# A minibinder against the exodeoxyribonuclease 7 small subunit

The target was the exodeoxyribonuclease 7 small subunit.

Target sequence: MPKKSESNHFEESINRLEKLVEKMESRETSLEQNLAWFEEGVLLVQKCQEELRISEKRVQKLIKSVDGFKIEDLK

Starting binder: RSLAELRAAAESMPASLRDLDEEATEQIEEILRELARAEEEDDDDDDDDRDERKMEAMRRILKIKLRMARMEQEYIYEEIRRKIRRRRR

This is the structural model for those sequences.
Amino acid sequence: MPKKSESNHFEESINRLEKLVEKMESRETSLEQNLAWFEEGVLLVQKCQEELRISEKRVQKLIKSVDGFKIEDLK
Amino acid sequence: RSLAELRAAAESMPASLRDLDEEATEQIEEILRELARAEEEDDDDDDDDRDERKMEAMRRILKIKLRMARMEQEYIYEEIRRKIRRRRR
């Protein structure tokens, strides 16, 4: 399972975000607690997007390896 | 007022999927407008009702962002598959 950190982190963050939403939907919660969960949720979304960006760049590097090094010259 | 904080957090969206970002932005903005109108019209002092409306808006906004993250993941996978197919030709 050598590359699980990219996929696994995204799914973990998504699962945490889904659970945050469930907590916010439960009854008898306070606004302050919902605001804290909302802020955590926004950070989780940003983390998810960063993980996707990292995964995309790693796949781009793999594609460049198949093409040779033409893309690397653009650096 | 926490409406301003909600707006600031909602506006921190990535721009990696232009069309989907525009739809999500419009949905989030409509949620915030709905909340603002309800707070103006409902001066009945029900702090619990005001809080519930804010909490529901936060839930809806997070659900939109969650959906966007899943769609962005699918978009990236499709781009990867497209590029791999072009290489293997």

All structures and binding outcomes here were computed, not measured.

## The target's loop and helical face

The first step put lysine in place of the binder's Met55, and according to the prediction this variant bound better than the starting design. Methionine had rested against target Leu31 and Asn34. Lysine kept that packing and added a hydrogen bond to the backbone of Thr29 in the target's loop, where exposed carbonyls probably suited its amino group. It became the incumbent.

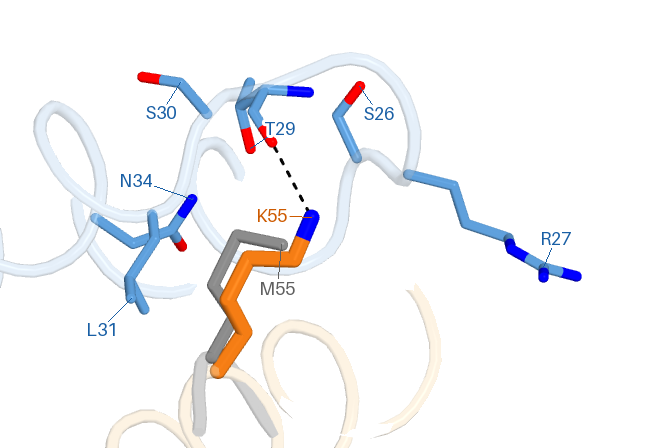
Lysine in place of Met55 near target Thr29, Leu31 and Asn34, with the old side chain gray, the new one orange and target residues blue. In every panel, a dashed line is a polar contact in that particular model; the text follows the consensus of the predictions, so the two can differ.

Next came glutamine in place of binder Glu52 and isoleucine in place of Ala69, a pair predicted to outperform the incumbent. Glutamate had only grazed target Arg27, whereas glutamine, which can donate hydrogen bonds, bonded to its backbone. Alanine had reached target Phe10, and isoleucine extended to Ile14, Val45 and Cys48, apparently filling a hydrophobic space. Either mutation could have been responsible, and both were kept.

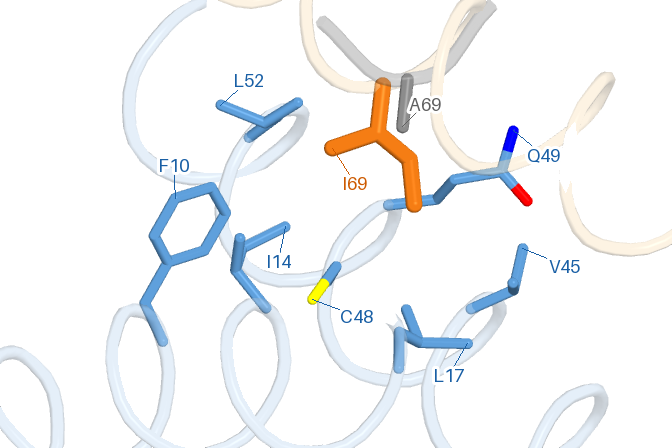
Isoleucine in place of Ala69, with target Phe10, Ile14, Val45 and Cys48.

## Salt bridges and the Phe38 patch

With tyrosine in place of Lys54 and methionine in place of Arg70, the binder roughly matched the incumbent in the model. Tyrosine largely gave up lysine's packing on target Leu31, and methionine could not retain the salt bridge to target Glu18. Neither contact seemed essential, and the incumbent stayed.

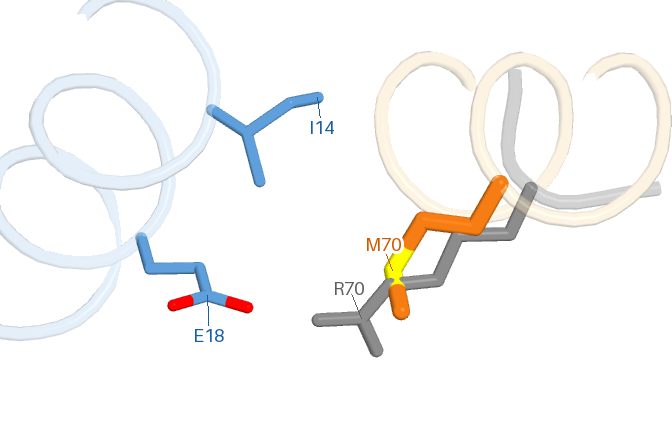
Methionine in place of Arg70, beside target Ile14 and Glu18.

The binder with isoleucine in place of Arg87 was also predicted to bind about as well as the incumbent. Near the binder's C terminus, it traded a salt bridge with target Asp67 for packing against Val66. The exchange looked even and was not adopted.

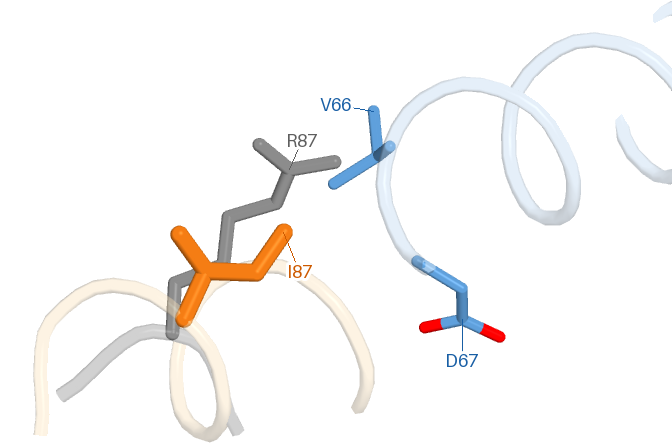
Isoleucine in place of Arg87, beside target Val66 and Asp67.

With alanine in place of binder Leu62, affinity was expected to fall. Leucine had lain against target Met24, Phe38 and Gly41, while alanine just brushed Val21 and Phe38. A lone methyl group probably left this hydrophobic patch underfilled, despite a restored salt bridge from binder Lys63 to target Glu25. Leucine stayed.

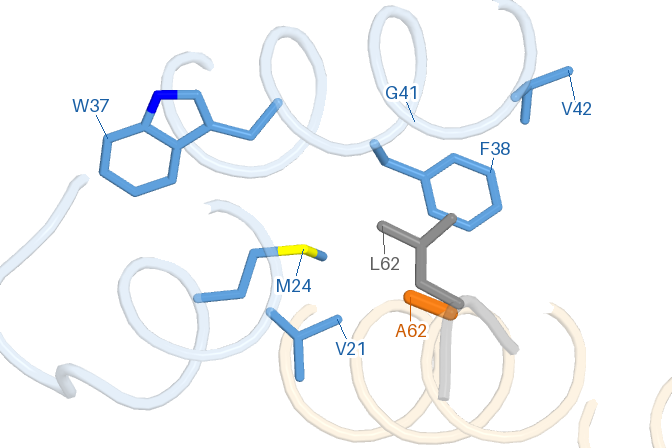
Alanine in place of Leu62, with target Val21, Met24, Phe38 and Gly41.

## Along the target's long helix

Glutamine in place of binder Met68 and leucine in place of Lys83, checked together in silico, looked like an upgrade. Glutamine mostly lost methionine's contact with target Gln49. Lysine had packed on target Ile63 alone, but leucine also reached Leu62 and Val66, a nonpolar surface that would seem to suit it. Binder Ile69 gained target Gln49 and Leu52 as well. The pair was carried forward, with the credit unresolved.

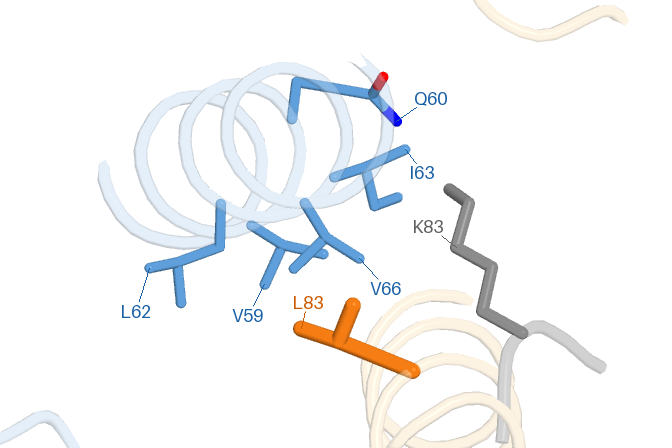
Leucine in place of Lys83, with target Leu62, Ile63 and Val66.

According to the prediction, glycine in place of binder Asp51, with tyrosine in place of Arg59, bound worse than the incumbent. Glycine nearly lost contact with target Leu31, while tyrosine packed on Met24 and Glu25 as arginine had. The binder's N-terminal region made new contacts, with no net benefit. Glycine may have loosened the binder's third helix, but the mutations were not separated, and both were dropped.

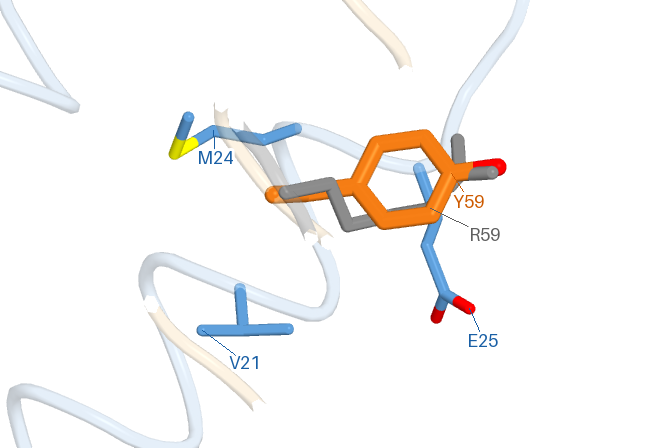
Tyrosine in place of Arg59, with target Val21, Met24 and Glu25.

Tryptophan in place of binder Ile61 underperformed the incumbent in the calculation and was set aside. Isoleucine had touched target Phe38, and the indole added Val42 and Val45, so the contacts alone did not explain the loss. Its bulk may have shifted the binder, whose Met13 gained target contacts while its Leu17 left target Glu56.

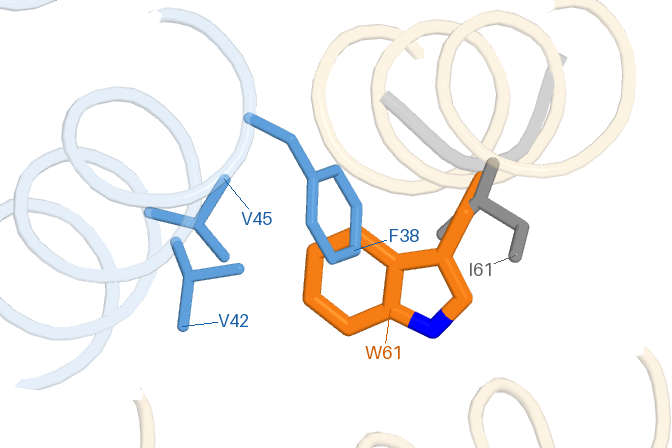
Tryptophan in place of Ile61, with target Phe38, Val42 and Val45.

With alanine in place of Leu83, the binder was predicted to match the incumbent, which was retained. Alanine kept only target Ile63, while binder Arg87 picked up Val66. Leucine's wider reach thus appeared dispensable, and the earlier gain may have come from removing the lysine or from Gln68.

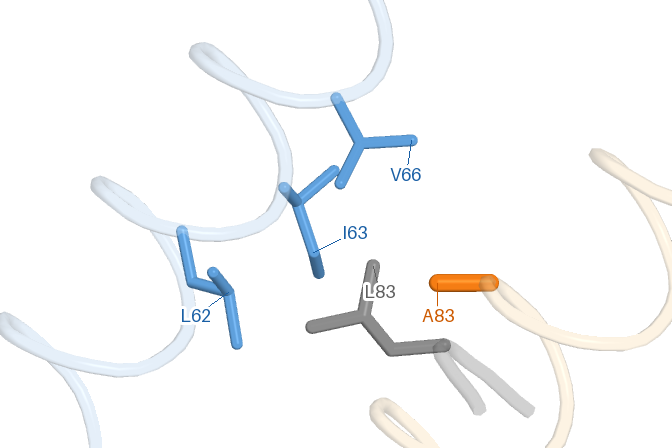
Alanine in place of Leu83, with target Leu62, Ile63 and Val66.

The binder with alanine in place of Glu72 likewise came out level in the model. Most of the packing on target Leu52 disappeared, and binder Gln68 formed a hydrogen bond with target Gln49. The glutamate seemed to contribute little on balance, and the incumbent stood.

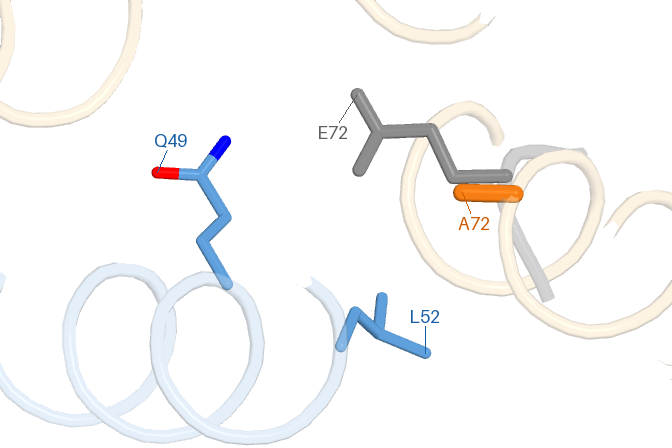
Alanine in place of Glu72, near target Gln49 and Leu52.

## From the loop to Phe38

With threonine in place of binder Lys55 and aspartate in place of Met58, expected affinity dropped sharply, and the variant was discarded. No reliable bound arrangement emerged. In the incumbent, lysine bonded to the backbone of target Ser26, Arg27 and Thr29, and methionine covered Asn34, Leu35 and Phe38. Threonine was probably too short for the loop, and aspartate would have put a charge against hydrophobic residues; either could have done the damage.

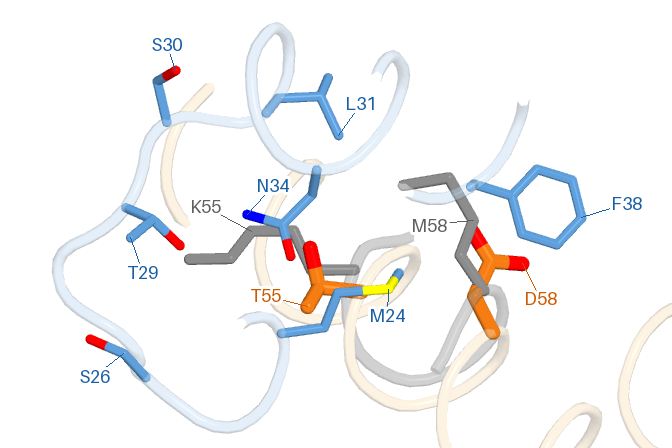
Threonine in place of Lys55 and aspartate in place of Met58, laid onto the incumbent's pose near target Thr29, Leu31, Asn34 and Phe38.

Checked in silico, serine in place of binder Ile61 looked like a large downgrade and was rejected. Again the model could not place the binder with confidence. A small polar group was presumably a poor partner for target Phe38, and may also have weakened the binder's own fold. Taken with tryptophan, this suggested a need for a medium-sized hydrophobic residue.

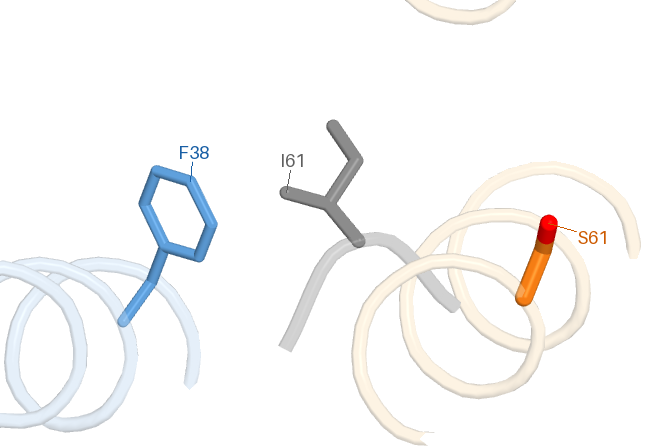
Serine in place of Ile61, laid onto the incumbent's pose beside target Phe38.

According to the prediction, valine in place of binder Arg59 made no real difference, and it was not kept. Valine still packed on target Met24 and Glu25, so arginine's charge seemed unnecessary. Binder Lys63 regained its salt bridge to target Glu25, while binder Gln52 lost its hydrogen bond to the loop.

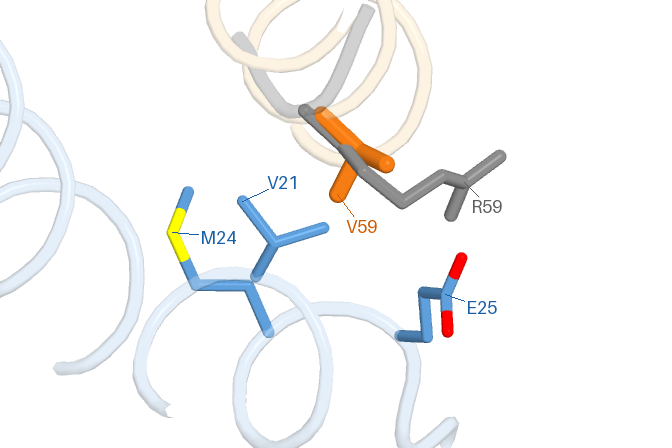
Valine in place of Arg59, with target Val21, Met24 and Glu25.

## The Phe10 pocket and the interface edges

Aspartate in place of binder Ile69, with alanine in place of Ile80, fell below the incumbent in the calculation. Aspartate kept target Phe10, Cys48 and Leu52 but lost Ile14, Val45 and Gln49, and alanine scarcely reached Val59, where isoleucine had packed. A buried carboxylate and thinner packing were both plausible causes. Both isoleucines stayed.

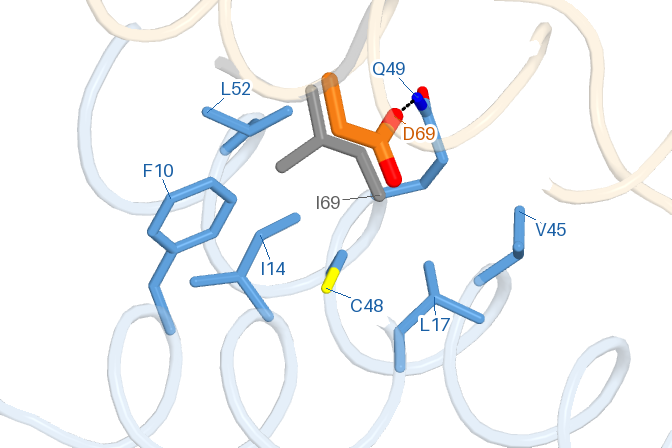
Aspartate in place of Ile69, with target Phe10, Ile14, Val45, Cys48 and Leu52.

With lysine in place of Glu79 and methionine in place of Arg86, the binder was predicted to hold level, leaving the incumbent unchanged. Lysine settled against target Val59, which glutamate had only skimmed. Methionine gave up the salt bridge to target Asp67 and found no lasting partner. That bridge, probably exposed to water, seemed worth little.

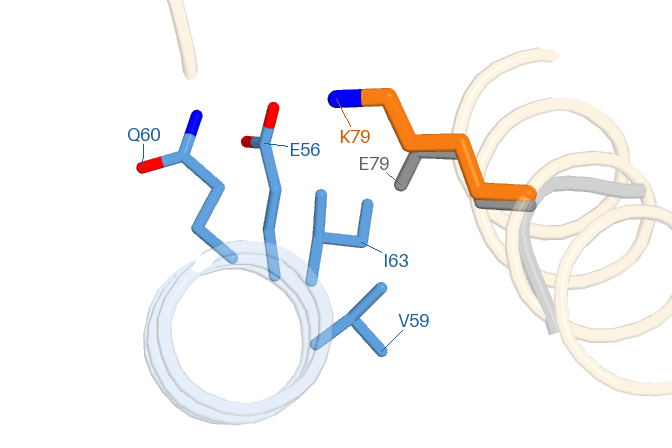
Lysine in place of Glu79, near target Val59 and Gln60.

The binder with glutamine in place of Arg59 also matched the incumbent in the model and was not adopted. Glutamine kept the packing on target Met24 and Glu25 and added a hydrogen bond to the Val21 backbone. Binder Gln52 and Lys55 lost their bonds to target Arg27 and Ser26 respectively, perhaps offsetting that addition.

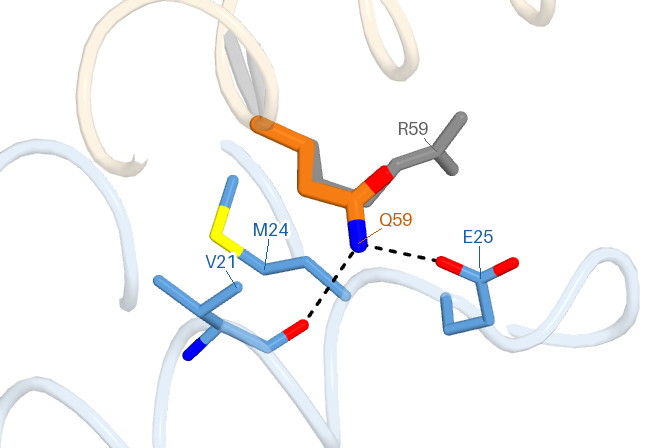
Glutamine in place of Arg59, with target Val21, Met24 and Glu25.

With methionine in place of binder Lys55 and leucine in place of Met58, affinity was expected to decrease, and the incumbent remained. Leucine preserved the contacts with target Asn34, Leu35 and Phe38. Methionine packed on target Ser30, Leu31 and Asn34 but could not replace lysine's hydrogen bonds to the loop. That loss was the likelier cause, given the first step, though leucine was never tested alone.

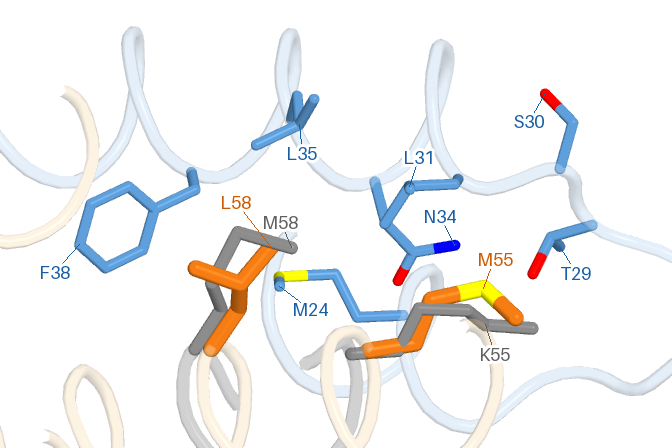
Methionine in place of Lys55 and leucine in place of Met58, with target Thr29, Leu31, Asn34 and Phe38.

## The whole interface

The best design came from the sixth step and carried Gln52, Lys55, Gln68, Ile69 and Leu83. It was predicted to bind far better than the starting design, with a confidently modelled interface.

Final binder: RSLAELRAAAESMPASLRDLDEEATEQIEEILRELARAEEEDDDDDDDDRDQRKKEAMRRILKIKLRQIRMEQEYIYEEIRRLIRRRRR

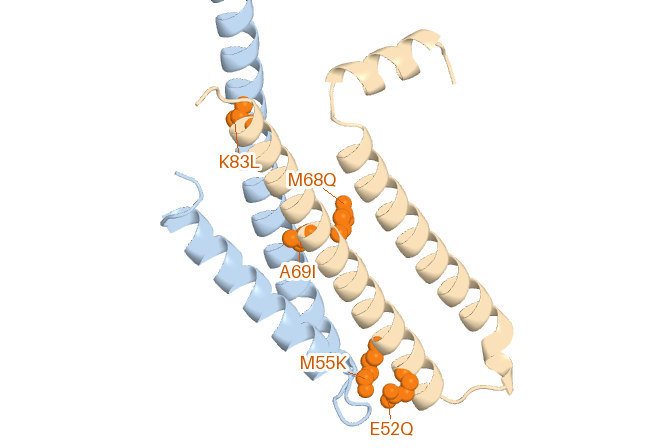
The final complex, with the target pale blue, the binder pale orange and side chains that differ from the start as orange spheres.

The predictions favored a long binder helix with a hydrophobic face and a hydrogen-bond donor reaching the target's loop. Lysine at binder position 55 served that loop and was the only gain traced to a single mutation. Around target Phe38, medium-sized nonpolar residues were preferred: Ile61 and Leu62 of the binder and, on evidence from paired mutations, Met58. Binder Ile69 suited the pocket by target Phe10, although it too changed only in pairs.

The edges were more forgiving. Binder position 59 accepted valine or glutamine, positions 72 and 83 accepted alanine, and the salt bridges to target Glu18 and Asp67 appeared expendable. The predictions argued against shrinking binder Leu62, putting serine or tryptophan at 61 or giving up Lys55, and, less directly, against aspartate at 58 or 69. Extra contacts alone did not reliably improve predicted binding.